Reading the interface between a minibinder and a DUF2470 protein

The surface this binder covers on the DUF2470 domain-containing protein from Agrococcus is made mostly of loops. Two proline-containing stretches mix nonpolar side chains with charged ones, and a helical arginine and a segment near the C-terminus complete the site. The binder is a helical minibinder of 84 residues.

Target sequence: MTFRYTDDVIEAVVHHMNGDHGDDQLAIVREHARPDAASATLVTLGADGLGFDVEVPEGPELVTERVTVAWPMPIAERADIRRAVVALMPRENTD

Starting binder sequence: SMRALMEAHERAVRSHQAAVEELAELIRQGKGGSKRAKKLQRFIREYEKLIRRIIGMMIREYMRQTLMAAGYTARQASDIVAAQ

All structures here are computed rather than measured, so every effect on binding is a prediction. Each variant is compared with the parent sequence, meaning the best design up to that point, and mutations always refer to the binder.

1. The R11H, A18T variant is predicted to interact far more weakly than the parent sequence. In the parent's first helix, Arg11 forms a salt bridge with target Asp36 despite lying near target Arg34, and Ala18 rests on target Gly59 and Pro60. The variant cannot be placed reliably. Losing the salt bridge is a plausible cause, but the two mutations cannot be separated here.

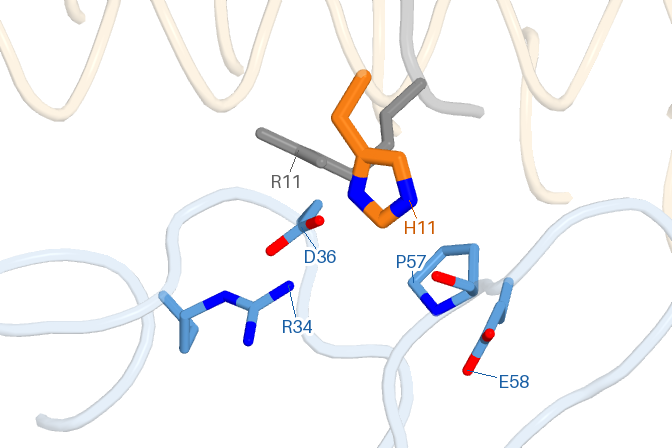
R11H with target Arg34, Asp36, Pro57 and Glu58, showing the old side chain in gray, the new one in orange and target residues in blue. Throughout, dashed lines are the polar contacts of just the one model drawn; the description keeps to bonds found in a majority of the models.

2. Together, A18E and F43A seem not to matter for predicted binding. Binder Glu18 still lies against target Gly59 and Pro60. In helix 2, Ala43 gives up the phenylalanine's contacts with target Glu61 and Leu62 and only grazes Pro60, while binder Lys39 gains packing against Glu61, perhaps compensating. Neither mutation is kept.

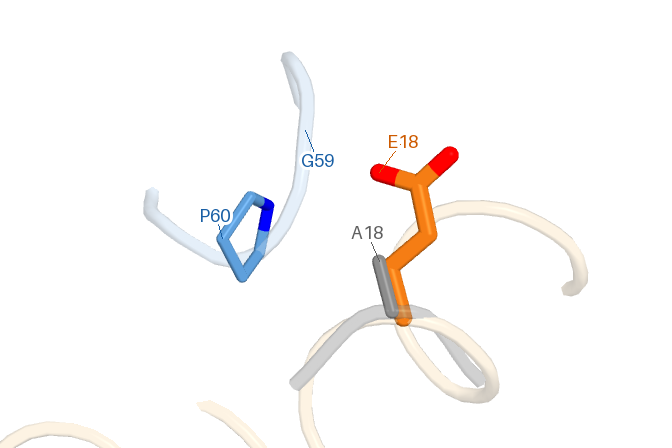
A18E beside target Gly59 and Pro60.

3. For the A19K variant, predicted affinity declines sharply. Binder Ala19, in helix 1, sits against target Pro60, and with lysine there the model finds no convincing arrangement. A space that suits a methyl group probably cannot hold a long, charged chain.

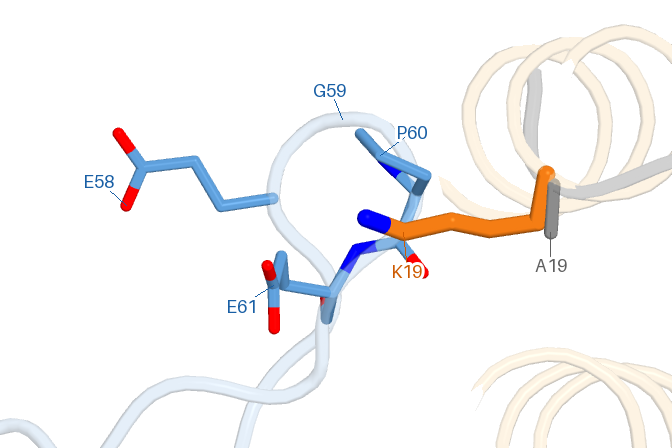
A19K laid onto the parent's pose, with target Glu58, Gly59, Pro60 and Glu61.

4. The S15A mutation compromises predicted affinity for the target. From helix 1, binder Ser15 makes a hydrogen bond to the backbone of target Gly59. Alanine lacks the necessary hydroxyl, which likely explains the loss, although the variant's own pose is uncertain.

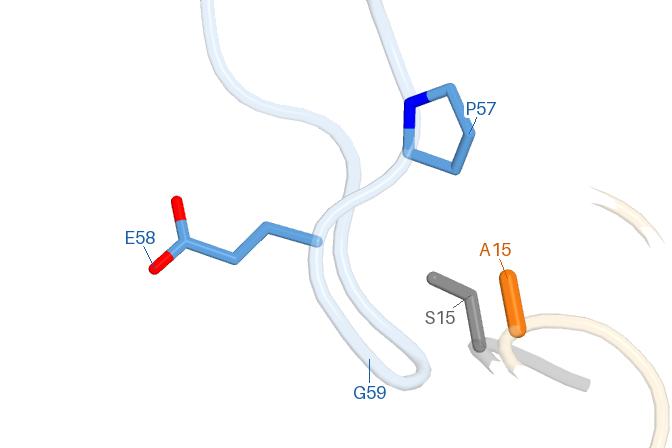
S15A near target Pro57, Glu58 and Gly59.

5. For S15T, the computed verdict is strongly unfavorable. Threonine retains a hydroxyl that might reach target Gly59, yet no dependable pose emerges. Its extra methyl may crowd the loop or misdirect the hydroxyl. Read alongside alanine, this suggests that the position needs both a hydrogen bond and a small size.

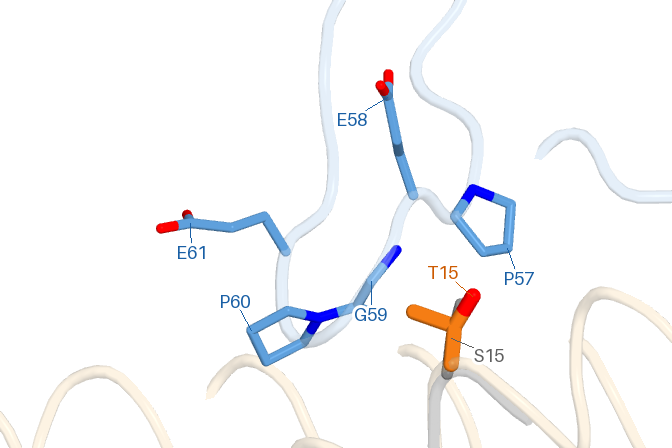
S15T laid onto the parent's pose, with target Pro57 through Glu61.

6. The modelled interaction of the Y47W variant keeps about the strength of the parent sequence. Binder Tyr47, in helix 2, contacts target Pro57, Pro60 and Leu62 and hydrogen-bonds to the backbone of Pro60, Glu61 and Leu62. Tryptophan loses those bonds but touches all four residues, and binder Arg60 gains a salt bridge to target Glu92. These changes may offset one another, and the parent keeps tyrosine.

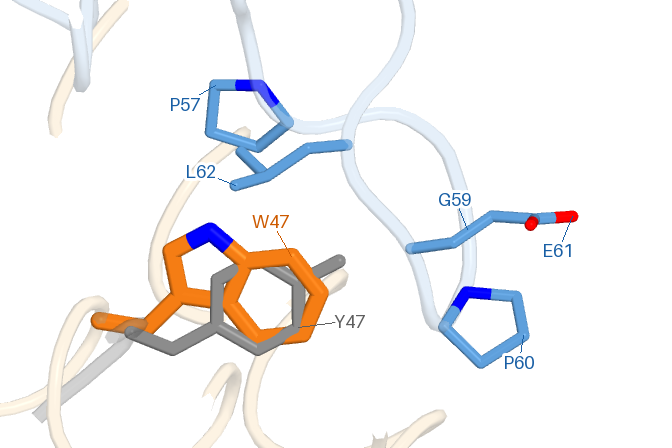
Y47W with target Pro57, Pro60, Glu61 and Leu62.

7. E22T seems to hurt binding in the model. Binder Glu22, in helix 1, only brushes target Pro60, and the threonine variant has no reliable placement, so the contacts do not explain the result. Threonine's weaker preference for helices may contribute.

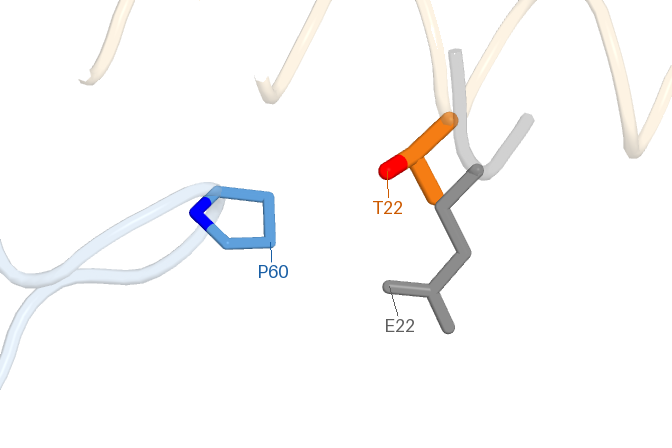
E22T near target Pro60.

8. With E46N, the expected affinity declines. Binder Glu46, in helix 2, leans on target Leu62, presumably through the nonpolar stem of its side chain. The variant's pose is unresolved, but asparagine is shorter and would offer the leucine less hydrocarbon surface.

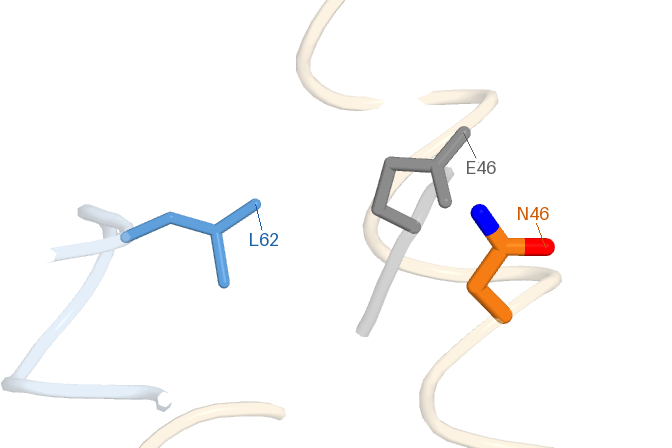
E46N beside target Leu62.

9. The A18L and E22M mutations together compromise computed affinity. In the parent, binder Ala18 meets target Gly59 and Pro60, while binder Glu22 skims Pro60. The more hydrophobic pair yields no trustworthy pose, and neither mutation can be blamed individually.

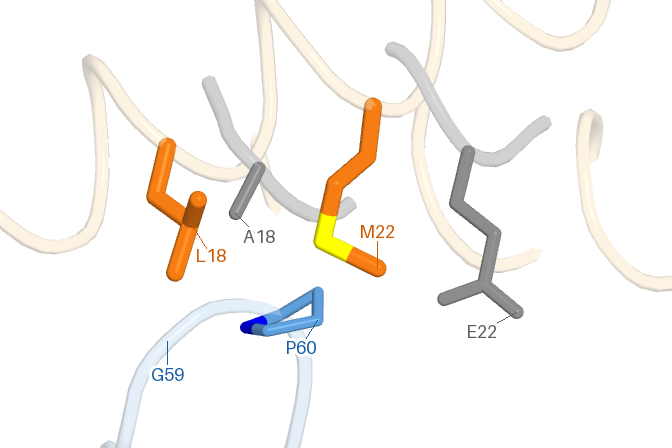
A18L and E22M with target Gly59 and Pro60.

10. Looking at E46I, the predicted verdict is strongly favorable. Binder Ile46 contacts target Leu62 just as glutamate does, so the gain probably lies in the chemistry of that contact. A nonpolar side chain can cover leucine without pulling a polar group out of water, which also fits the poor result with asparagine. E46I enters the parent sequence.

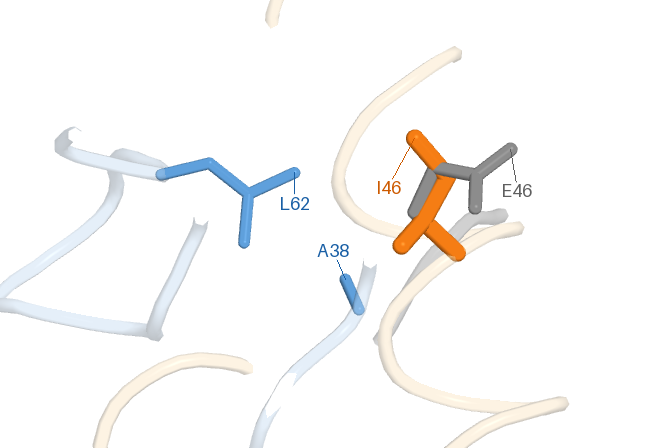
E46I with target Ala38 and Leu62.

11. The modelled interaction of the A18I, Y47M variant gains strength over the parent sequence. Binder Ala18 touches only target Pro60 in this parent, whereas Ile18 also reaches Gly59. Binder Met47 keeps just the contact with target Pro57, shedding tyrosine's other packing and its backbone hydrogen bonds, while binder Phe43 gains contact with Pro60. Better packing around the loop may outweigh the lost bonds, though the credit belongs to the pair. Both mutations are carried forward.

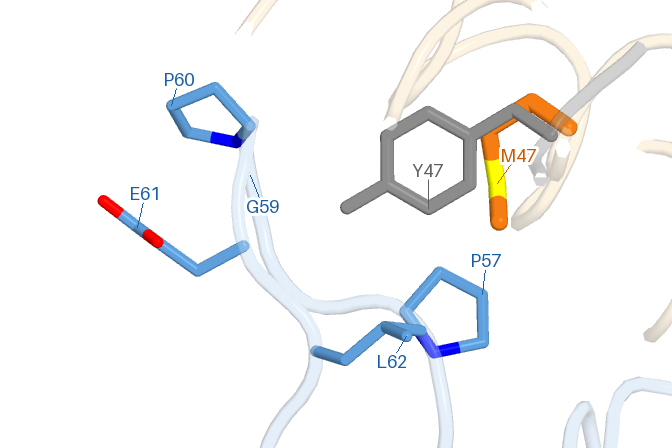
Y47M with target Pro57 and Gly59 through Leu62.

12. R75D appears to make little difference to predicted binding. In helix 3, binder Arg75 scarcely reaches target Arg91. Aspartate forms a salt bridge with that arginine, and binder Ser78 also settles against it. If the charge pair is exposed, competition from water could explain its small value. The mutation is not kept.

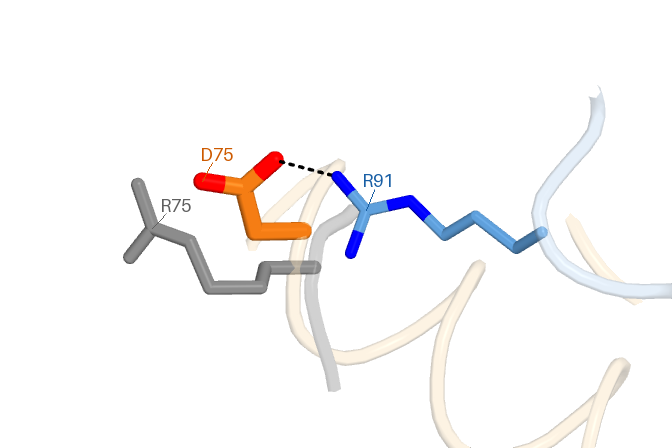
R75D beside target Arg91.

13. For the A19R variant, computed affinity falls steeply. Binder Ala19 again rests on target Pro60, and arginine leaves the complex without a credible pose. As with lysine, lack of room is a likely cause, although these two variants cannot distinguish bulk from positive charge.

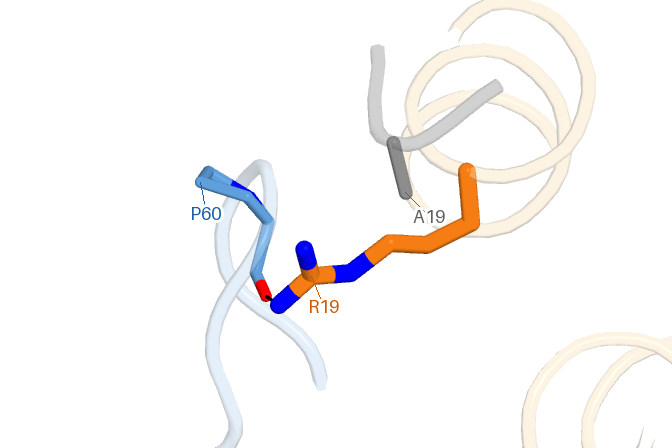
A19R beside target Pro60.

14. The R11E mutation is predicted to compromise affinity severely. Binder Arg11 pairs with target Asp36, whereas Glu11 holds no stable contact with the target. A negative charge might seem a good match for nearby target Arg34, but the result suggests that Asp36 dominates, and that the swap trades attraction for repulsion.

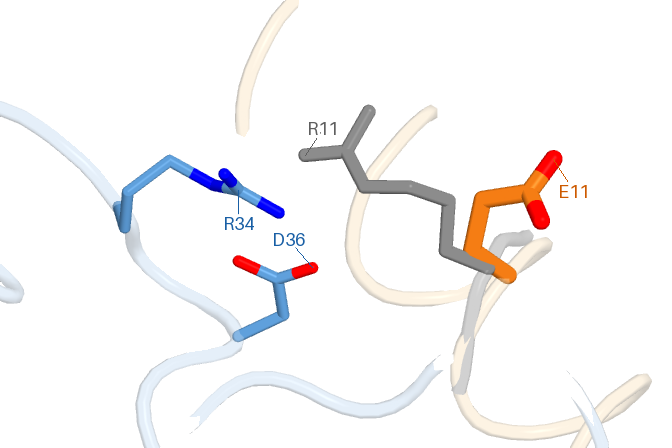
R11E with target Arg34 and Asp36.

15. For R53D, the computed verdict is favorable. Binder Arg53, in helix 2, puts a positive charge close to target Arg30, while aspartate lies against Arg30 and forms a salt bridge. Elsewhere, binder Ser78 gains contact with target Arg91, and binder Ile54 draws back from target Pro35 and Asp36. Turning repulsion into attraction is the likeliest explanation, and R53D joins the parent sequence.

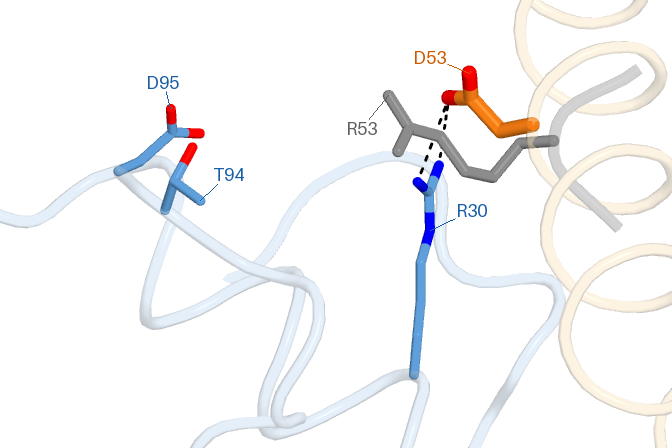
R53D with target Arg30, Thr94 and Asp95.

16. The predicted interaction of the L50R variant loses strength against the parent sequence. Binder Leu50, in helix 2, covers target Asp36 and Pro57. Arginine still touches Asp36 and hydrogen-bonds to the backbone of target Pro35, but it leaves Pro57 and presses its charge against target Arg30. Binder Asp53 loses its bridge to Arg30, and binder Ile46 loses target Leu62. New contacts from binder Ile54 and Met57 around Pro35 apparently fail to repay these losses.

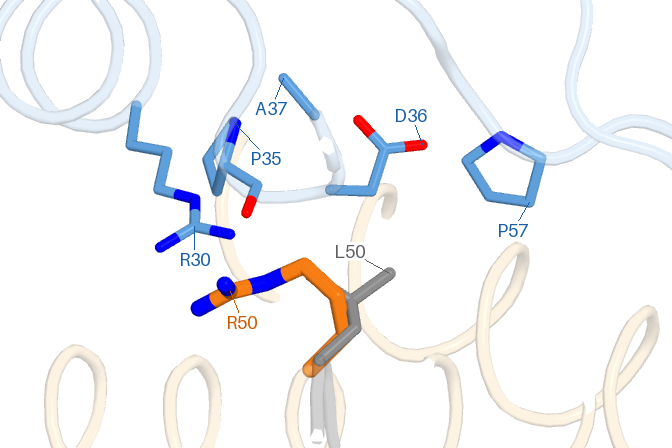
L50R with target Arg30, Pro35, Asp36 and Pro57.

17. F43H combined with I54L seems not to matter for modelled binding. Binder His43 retains phenylalanine's contacts with target Pro60, Glu61 and Leu62, as one flat ring replacing another might. Also in helix 2, Leu54 rests on target Pro35, where isoleucine only grazes Pro35 and Asp36. The parent sequence stays unchanged.

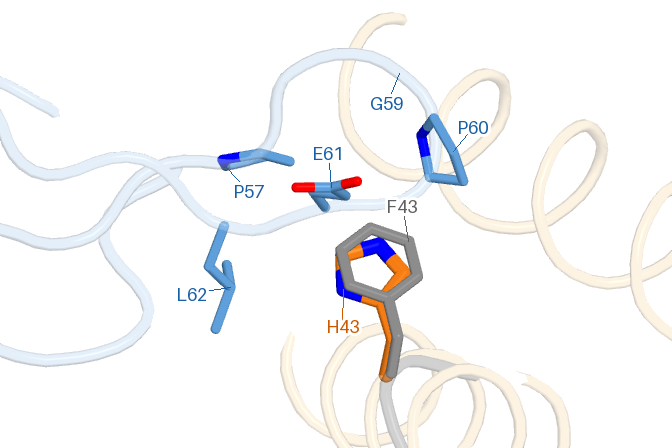
F43H with target Pro57 and Gly59 through Leu62.

The best design overall carries A18I, E46I, Y47M and R53D. It is predicted to bind far better than the start, and its interface is modelled with confidence.

Final binder sequence: SMRALMEAHERAVRSHQIAVEELAELIRQGKGGSKRAKKLQRFIRIMEKLIRDIIGMMIREYMRQTLMAAGYTARQASDIVAAQ

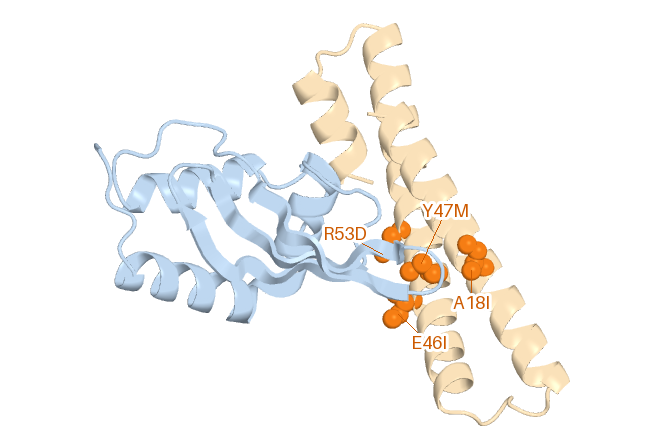
The final complex, with the target in pale blue, the binder in pale orange and side chains that differ from the start as orange spheres.

On helix 1, the predictions favor a close fit to the target's loops: binder Arg11 to pair with target Asp36, a small hydroxyl at binder Ser15 for the backbone of target Gly59, and binder Ala19 against target Pro60. On helix 2, they favor nonpolar side chains, with binder Ile46 on target Leu62 and binder Leu50 on target Pro57, plus an acidic residue at binder position 53 facing target Arg30. Binder Ile18 and Met47 are favored as a pair, while positions 43, 54 and 75 appear tolerant in the variants tried.

The predictions argue against long basic side chains at binder position 19, alanine or threonine at 15, a negative charge at 11, polar residues at 46, and arginine at 50 or 53 beside target Arg30. They also favor leaving binder Glu22 alone, although its contacts do not reveal why.